# Mutating a Nanobody Against a Chitinophagaceae Lipocalin

The target was a lipocalin family protein from Chitinophagaceae, or possibly one domain of it. The site considered here consisted mainly of β-strands and their connecting loops, with a mixture of hydrophobic, polar and charged side chains. All structures and binding effects below were inferred by computation, and none was measured.

Target sequence: MKKMILSMVAFAALVYSCSKDDDKDSTNELIVGKWSMESQYRNVVTNNVGKRDTTKFPAGIQTWEFTSNGKAYIYVMTAGGAARDTGDYSISGSNVIIKQKALADTFKLVTISSSSLQAYKKLISSSTKYTEYWFNYKKQ

Starting nanobody (VHH) sequence: QVQLVETGGGLVQPGGSLRLSCTASGFTVRDRFMTWYRQAPGKQRELVAVIAAKDDGTNYTDSVRGRFTISRDNTKNMVYLQMNSLKPEDTAVYYCNVLLSDSWGQGTQVTVSS

Here is the predicted structure of the unmutated complex.
Amino acid sequence: MKKMILSMVAFAALVYSCSKDDDKDSTNELIVGKWSMESQYRNVVTNNVGKRDTTKFPAGIQTWEFTSNGKAYIYVMTAGGAARDTGDYSISGSNVIIKQKALADTFKLVTISSSSLQAYKKLISSSTKYTEYWFNYKKQ
Amino acid sequence: QVQLVETGGGLVQPGGSLRLSCTASGFTVRDRFMTWYRQAPGKQRELVAVIAAKDDGTNYTDSVRGRFTISRDNTKNMVYLQMNSLKPEDTAVYYCNVLLSDSWGQGTQVTVSS
């Protein structure tokens, strides 16, 4: 990475000053905060033929919160306010693992920035059928 | 293995009522947020209703608020959607789901026609 940028000294200097102590933190730092689900893309693949659809979510109705001490909170807005469930999370490479009671879910972080996050999950149903999900979040 | 089976759809006239049921296995509905979604022909799937874990707090999309009620029966491990004052725009395939799970049932068709 640093070695690859050597031939691009002027560009590397611009990248260096652009990324110095700004909002381009590590995944562990960027993920901390509240994330409101905005949309979900689904691709259902049967015999190598995909059908896509999209689910939109009203702002603030479903949110994730990840804390710096490894807690994950799931909020759902109700008539009495936001109801909360709790779990633990960890990050392994590009994967976020959320454990909630007896269930564990793994999501691949496709992208993450200071303002947006896209997570991915693949469900295999059979040798000829699988479903892909992309979950799009916006920082609260 | 997590499974969700939706039942109770059908053909109904405008102003009518239906009660959808979602039978869950492989997890306990009391411990998870449960949701109903719907997808009309040619449209994107949308959230309809959600019920929170344990305290049974609920929320609804604006177009169904006051007409639909989500509930659960923890002894039967089931979730329900009571749909009253049905309108043609409620015509869709309805799906239940478990928040933070990737499991989906086949859905149940609701058709509201005059």

Residues are numbered sequentially along each chain, without an antibody numbering scheme. Each candidate was made from the best design so far, the incumbent, and compared with it. All mutations lay in the binder's three recognition loops, CDR1 to CDR3. The starting nanobody, the first incumbent, could not be placed reliably on the target.

## Val50Met + Thr58Trp + Leu100Arg

Against the incumbent, these mutations were predicted to give a poorer binder. They enlarged two CDR2 side chains and put a positive charge in place of a CDR3 leucine. Neither design had a dependable pose, so contacts could not explain the loss.

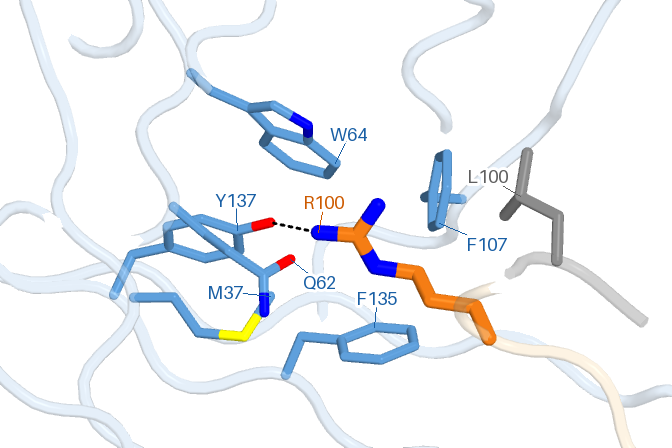
Leu100Arg near target Met37, Trp64 and Phe107, with the old binder laid onto the new pose (old side chain gray, new one orange, target residues blue). These views use one predicted model apiece and draw its polar contacts as dashes; the text goes by what most predictions agree on, which may be fewer bonds.

## Phe27Leu + Ala52Tyr + Leu100Val

The computed verdict on this candidate was detrimental. CDR1 lost an aromatic ring, CDR2 gained one, and the CDR3 leucine became a shorter, β-branched valine. The binder's placement stayed uncertain.

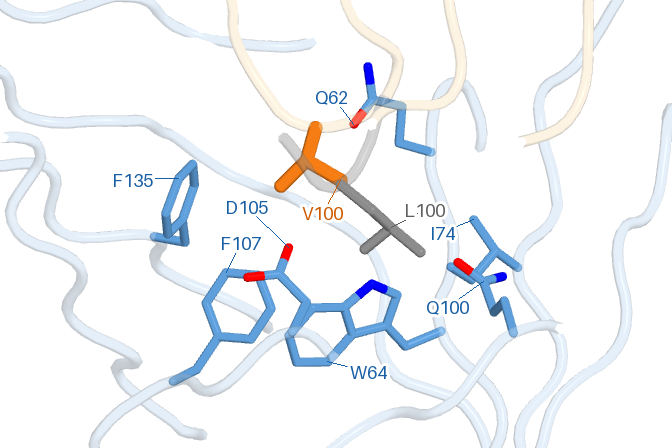
Leu100Val with target Trp64, Ile74 and Phe107.

## Phe33Arg + Asn59Met + Ser101Glu + Asp102Leu

With these mutations applied, binding was expected to be reduced. CDR1 exchanged a ring for a positive charge, CDR2 became more hydrophobic, and CDR3's negative charge moved back one position, with leucine taking its old place. No reliable interface emerged.

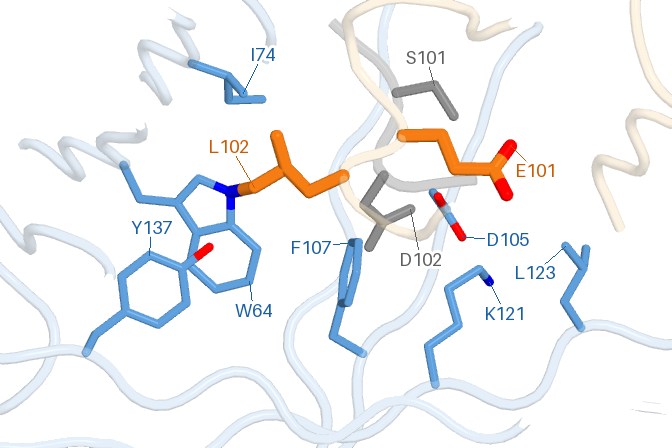
Ser101Glu + Asp102Leu near target Asp105, Phe107 and Lys121, with the old binder laid onto the new pose.

## Arg30Lys + Arg32Tyr + Phe33Tyr

This CDR1 combination destabilized the modelled complex. It kept the positive charge at position 30, removed it at 32 and left two neighboring tyrosines, whose partners on the target could not be assigned.

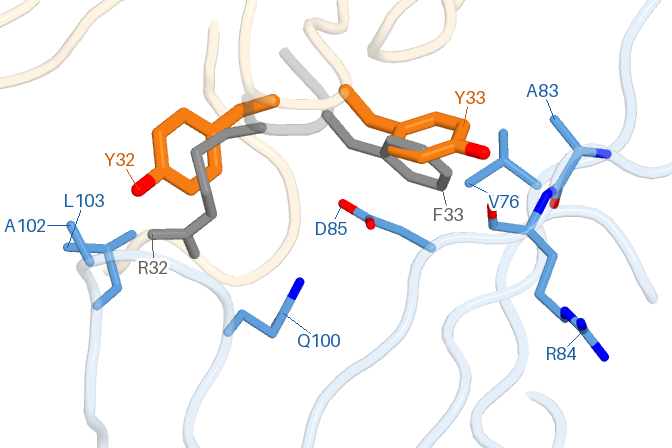
Arg32Tyr + Phe33Tyr with target Arg84, Asp85 and Leu103.

## Asp55Phe + Leu100Asn

This pair left a poorer predicted binder than the incumbent. A CDR2 acid became aromatic, while a hydrophobic CDR3 side chain became a polar amide. The pose was too uncertain to implicate either.

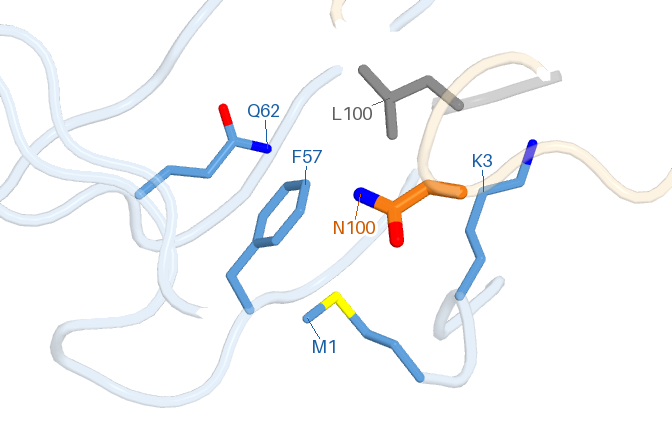
Leu100Asn near target Phe57 and Gln62, with the old binder laid onto the new pose.

## Asp31Asn + Phe33Tyr

The prediction for this pair was unfavorable. Both CDR1 changes were conservative, one removing a charge and the other adding a hydroxyl, and the binder still found no settled position.

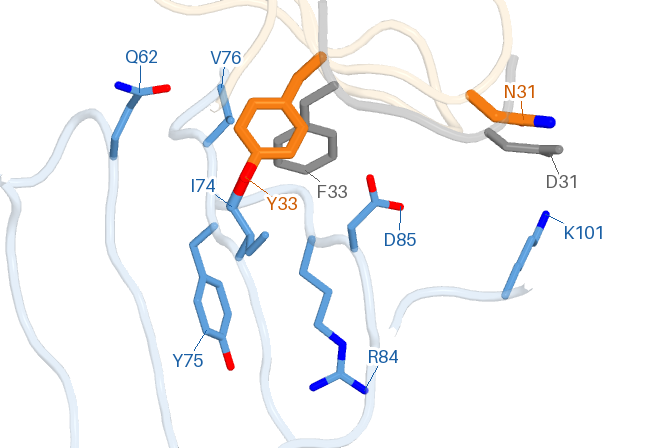
Asp31Asn + Phe33Tyr with target Arg84, Asp85 and Lys101.

## Ala53Glu + Gly57Gln

With these mutations, predicted binding fell. Two small CDR2 residues became long and polar. Replacing glycine can restrict a loop's backbone, but no trustworthy structure showed whether that mattered here.

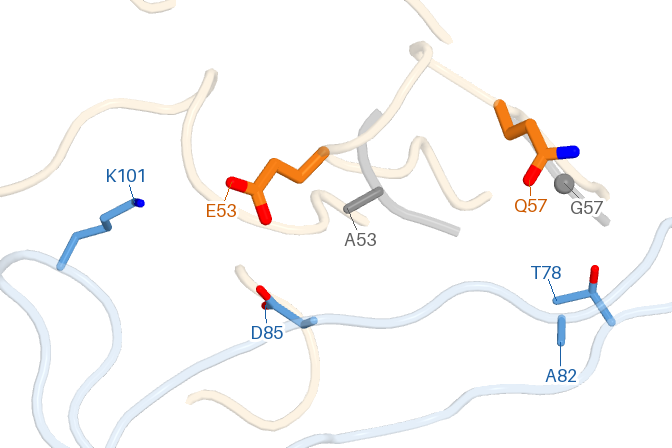
Ala53Glu + Gly57Gln with target Thr78, Asp85 and Lys101.

## Arg32Pro + Val50Leu + Gly57Ser + Thr58Tyr

This set was computed to destabilize the complex. It put a rigid proline into CDR1 and added bulk at three CDR2 positions, without producing a credible binding geometry.

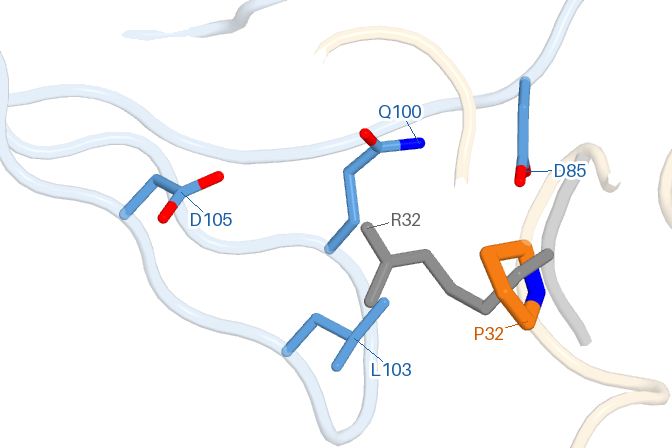
Arg32Pro with target Asp85, Gln100 and Leu103.

## Arg32Tyr + Phe33Tyr

Compared with the incumbent, this candidate was predicted to bind less well. Its pose was again unresolved. The paired CDR1 tyrosines had now lost both with and without Arg30Lys, so that lysine was not needed for an unfavorable result.

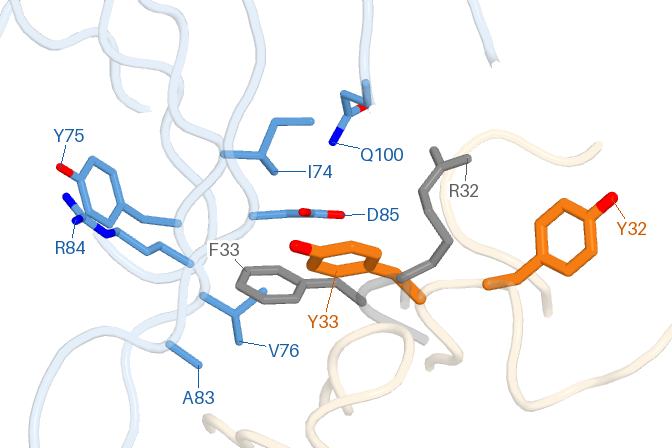
Arg32Tyr + Phe33Tyr with target Val76, Arg84 and Gln100.

## Asp31Lys + Ala52Trp + Thr58Met + Asn59Phe

This variant was judged detrimental in the modelling. It reversed a CDR1 charge and loaded CDR2 with large hydrophobic side chains. Such residues generally help when they meet a complementary surface, and no clear fit appeared.

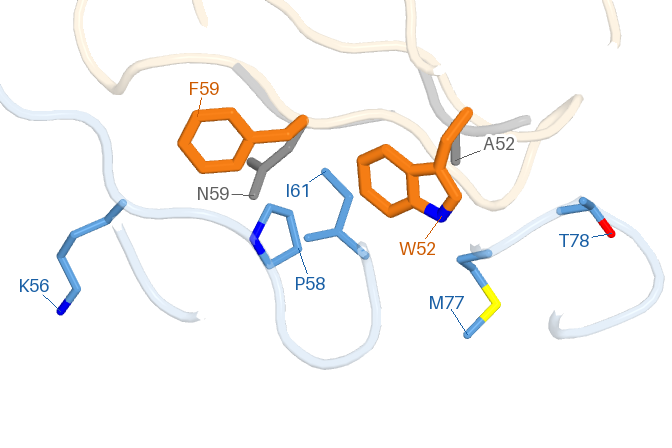
Ala52Trp + Asn59Phe near target Pro58, Ile61 and Met77, with the old binder laid onto the new pose.

## Asn59Asp + Leu100Asn

With this pair applied, binding was expected to weaken. CDR2 gained an acid and CDR3 again traded leucine for an amide, with no dependable contacts to interpret. The starting nanobody remained the incumbent.

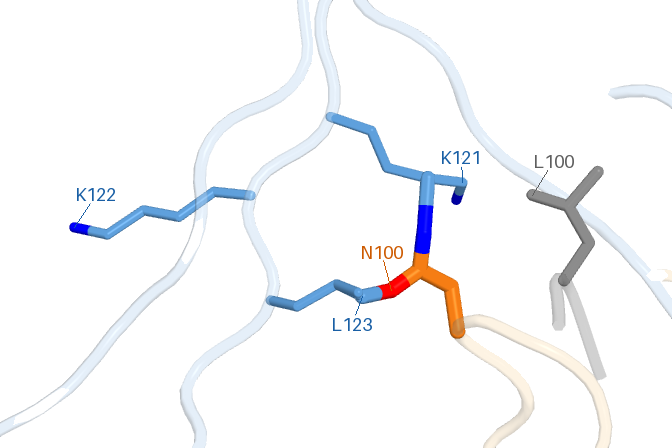
Leu100Asn near target Lys121, Lys122 and Leu123, with the old binder laid onto the new pose.

## Arg32Tyr + Asp55Ser + Ser101Pro + Asp102Phe

These mutations stabilized the modelled complex, and all four passed into a new incumbent with a well-defined pose.

In the binder's CDR3, Phe102 nestled against target Phe107, Lys121, Leu123, Tyr133 and Phe135, while its backbone hydrogen-bonded to target Asp105. That largely hydrophobic patch plausibly suited a phenyl ring better than aspartate, whose charge is costly to bury. Binder Pro101 rested against target Leu103 and Asp105 and may have stiffened the loop.

In CDR1, Tyr32 lay against target Gln100, Lys101 and Leu103 and hydrogen-bonded to the backbone of that glutamine. Binder Ser55 made no consistent contact. Because the mutations arrived together, none could take sole credit.

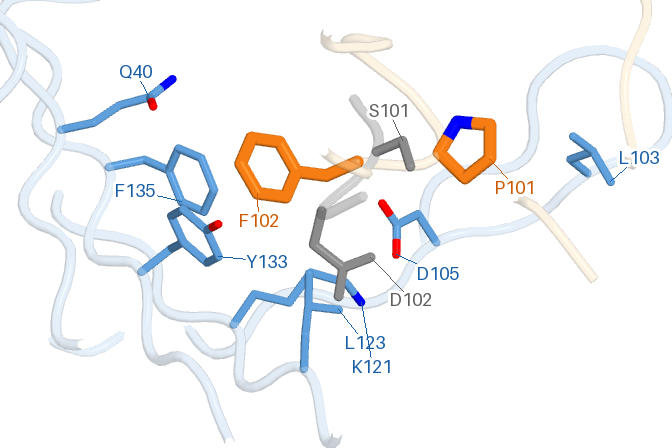
Ser101Pro + Asp102Phe with target Leu103, Asp105, Leu123, Tyr133 and Phe135.

## Val50Thr + Ser55Gly + Thr58Leu

Against the new incumbent, this CDR2 set gave a poorer predicted binder and was dropped. Binder Val50 had touched target Val76, and binder Thr58 had shared a backbone-to-backbone hydrogen bond with target Ala79. The candidate lost its defined pose. Added polarity at 50, flexibility at 55 or a different shape at 58 could each have disturbed the loop.

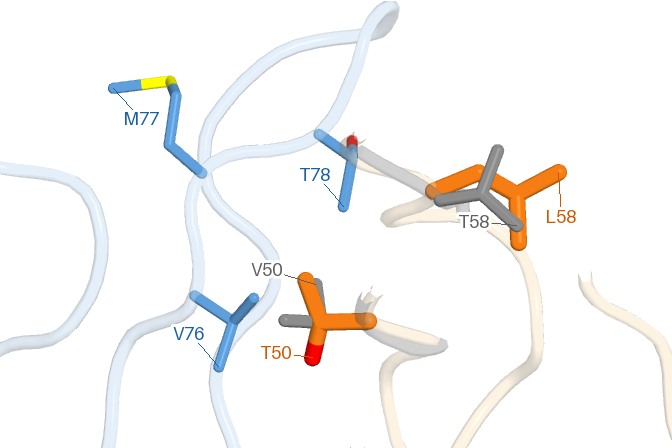
Val50Thr + Thr58Leu near target Val76, Met77 and Thr78, with the variant laid onto the earlier design's pose.

## Ala52Val + Ala53Pro + Pro101Ser + Phe102Asp

The computed verdict was strongly detrimental, and the incumbent stayed. The two CDR2 alanines had only grazed the target, position 52 at target Thr78 and Ala83, and position 53 at target Asp85. The CDR3 reversions removed the proline and the ring that had occupied the hydrophobic patch, and the binder could no longer be placed reliably. This supported a role for the CDR3 pair, although the CDR2 changes might also have hurt.

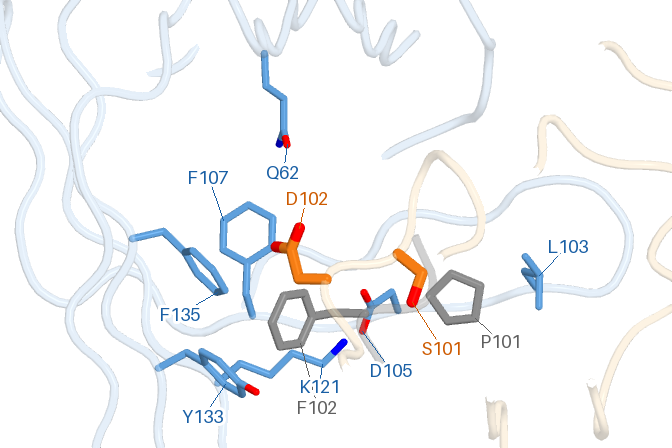
Pro101Ser + Phe102Asp with target Asp105, Phe107, Tyr133 and Phe135.

## Ala52Thr + Leu100Phe

With this pair applied, predicted binding was greatly enhanced, and both mutations were carried forward. Binder Leu100 had contacted target Ile74, Ile98, Asp105 and Phe107. The larger phenylalanine gave up target Phe107, kept the others and reached target Lys99, Gln100, Leu103 and Ala104. Binder Thr52 merely brushed target Ala83.

Elsewhere, binder Arg45 replaced binder Tyr37 against target Phe57, binder Val50 met target Thr78, and binder Trp104 gained a hydrogen bond to target Gln40. The ring's broader packing was a plausible contributor, but it was not separated from Ala52Thr or these adjustments.

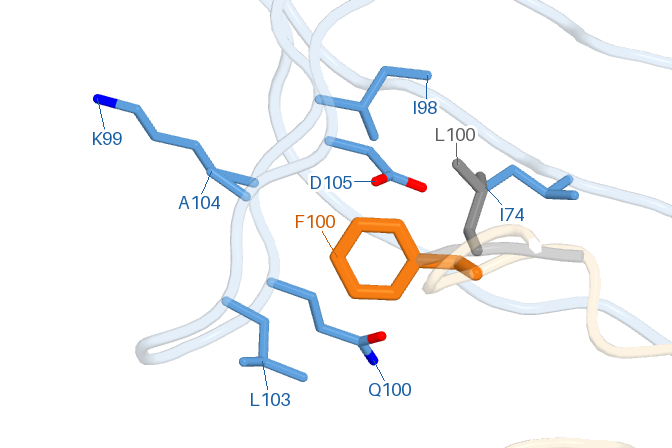
Leu100Phe with target Ile74, Ile98, Gln100 and Leu103.

## Phe33Tyr + Leu99Phe + Phe100Leu + Pro101Ser

This set severely destabilized the modelled complex and was discarded. Binder Phe33 had lain against target Ile74, Val76 and Ala83 through Asp85, and binder Leu99 against target Gln62 and Ile74. Both grew, while CDR3 lost its ring at 100 and the proline touching target Leu103. No convincing pose survived, so crowding and a looser loop remained conjectures. Both candidates that reverted Pro101 had fared much worse, though always alongside other mutations.

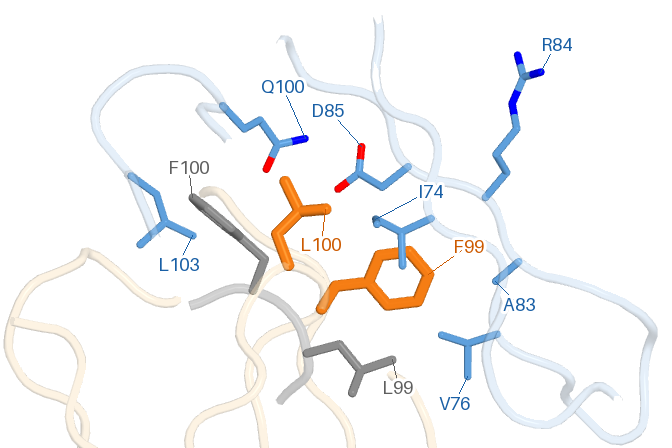
Leu99Phe + Phe100Leu with target Ile74, Val76, Gln100 and Leu103.

## Tyr32Ala + Asn59Arg + Phe100Gly

Against the incumbent, these mutations were predicted to give a better binder, and all three were kept. Binder Asn59 had hydrogen-bonded to target Thr78 and touched both it and Gly80. The longer arginine still leaned on target Thr78 and formed hydrogen bonds to the backbone of target Gly81 and Ala82. Its guanidinium group offers several donors, which suit a loop's exposed carbonyls.

The other mutations removed rings. Where binder Tyr32 had contacted target Gln100 and Leu103, alanine only skimmed target Ala102. Binder Gly100 exchanged the phenylalanine's broad packing for glancing contact with target Gln62, Trp64, Ile74 and Gln100.

The pose also shifted. Binder Gln1 reached target Leu123 and Ile124, and binder Val2 met target Leu103. Binder Phe33 left target Ile74 and Val76, and binder Tyr37 lost its hydrogen bond to target Gln62. Removing bulk may have allowed a better overall fit, but no single mutation's contribution was isolated.

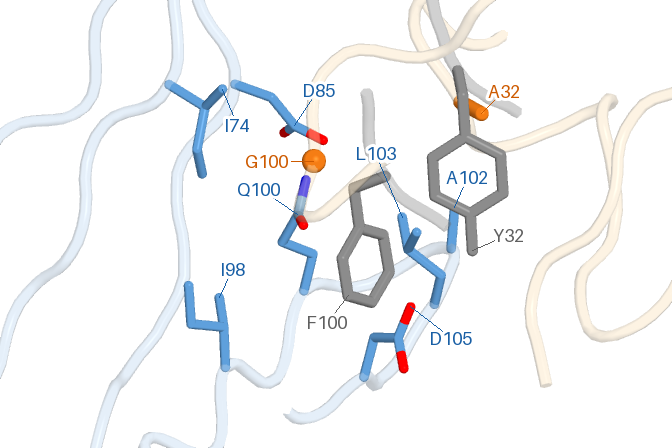
Tyr32Ala + Phe100Gly with target Ile74, Gln100, Ala102 and Leu103.

## Phe33Gln + Arg59Thr

The prediction for this pair was strongly unfavorable, and the incumbent stood. Glutamine removed the binder's ring from beside target Arg84 and Asp85, and threonine was probably too short to reproduce arginine's bonds to target Gly81 and Ala82. The pose became unreliable, suggesting that at least one of the original residues was an important anchor.

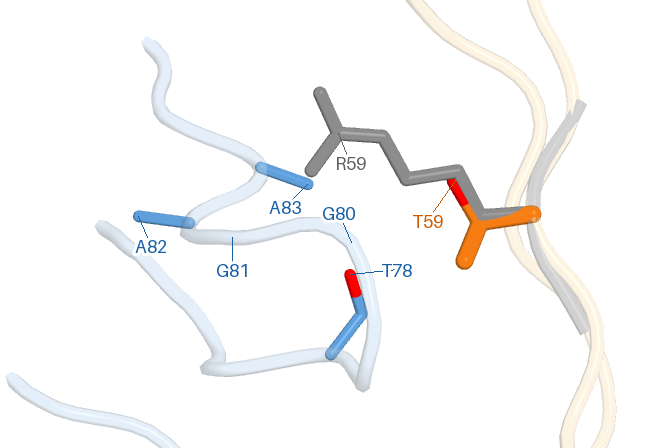
Arg59Thr near target Thr78, Gly81 and Ala82, with the variant laid onto the earlier design's pose.

## The resulting design

The best design carried Arg32Ala + Ala52Thr + Asp55Ser + Asn59Arg + Leu100Gly + Ser101Pro + Asp102Phe. It was predicted to bind far better than the starting nanobody, and its interface was modelled with confidence.

Final sequence: QVQLVETGGGLVQPGGSLRLSCTASGFTVRDAFMTWYRQAPGKQRELVAVITAKSDGTRYTDSVRGRFTISRDNTKNMVYLQMNSLKPEDTAVYYCNVLGPFSWGQGTQVTVSS

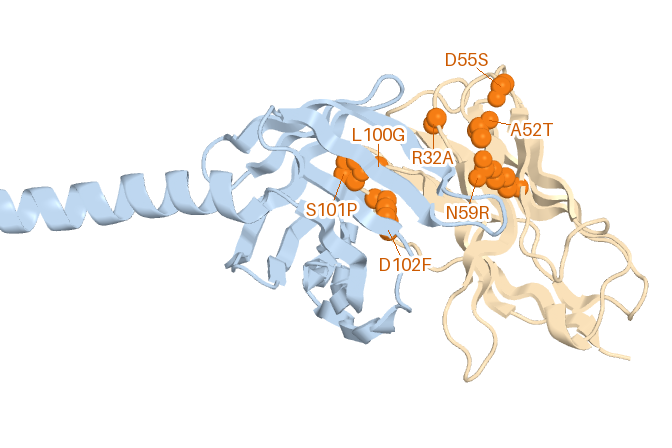
The whole final complex, with the target pale blue, the binder pale orange and side chains that differ from the start as orange spheres.

## What the predictions favored

The predictions favored proline at binder position 101 and an aromatic residue at 102, a pair present in every improved design. In the final pose, Pro101 sat against target Trp64, Ile98 and Asp105, with a backbone hydrogen bond to target Lys121, while binder Phe102 had moved to target Met37 and Gln62. Binder Leu99 supplied aliphatic packing against target Ile74, Val76 and Arg84. The preference at binder positions 32 and 100 seemed to depend on the pose, with rings accommodated in one arrangement and very small residues in the final one.

Outside CDR3, the favored binder kept a phenyl ring at 33 against target Arg84 and Asp85, and a long hydrogen-bond donor at 59 for the backbone of target Gly81 and Ala82. Its unmutated framework also carried part of the interface, including the N-terminus and Tyr37, Arg45 and Trp104, which gathered around target Ile61.

The predictions disfavored combinations that restored serine at binder position 101 or aspartate at 102, or that removed Phe33 and Arg59 together. Every candidate that replaced Phe33 or put a large hydrophobic residue into CDR2 also lost, although each carried several mutations, so these remained cautions about combinations.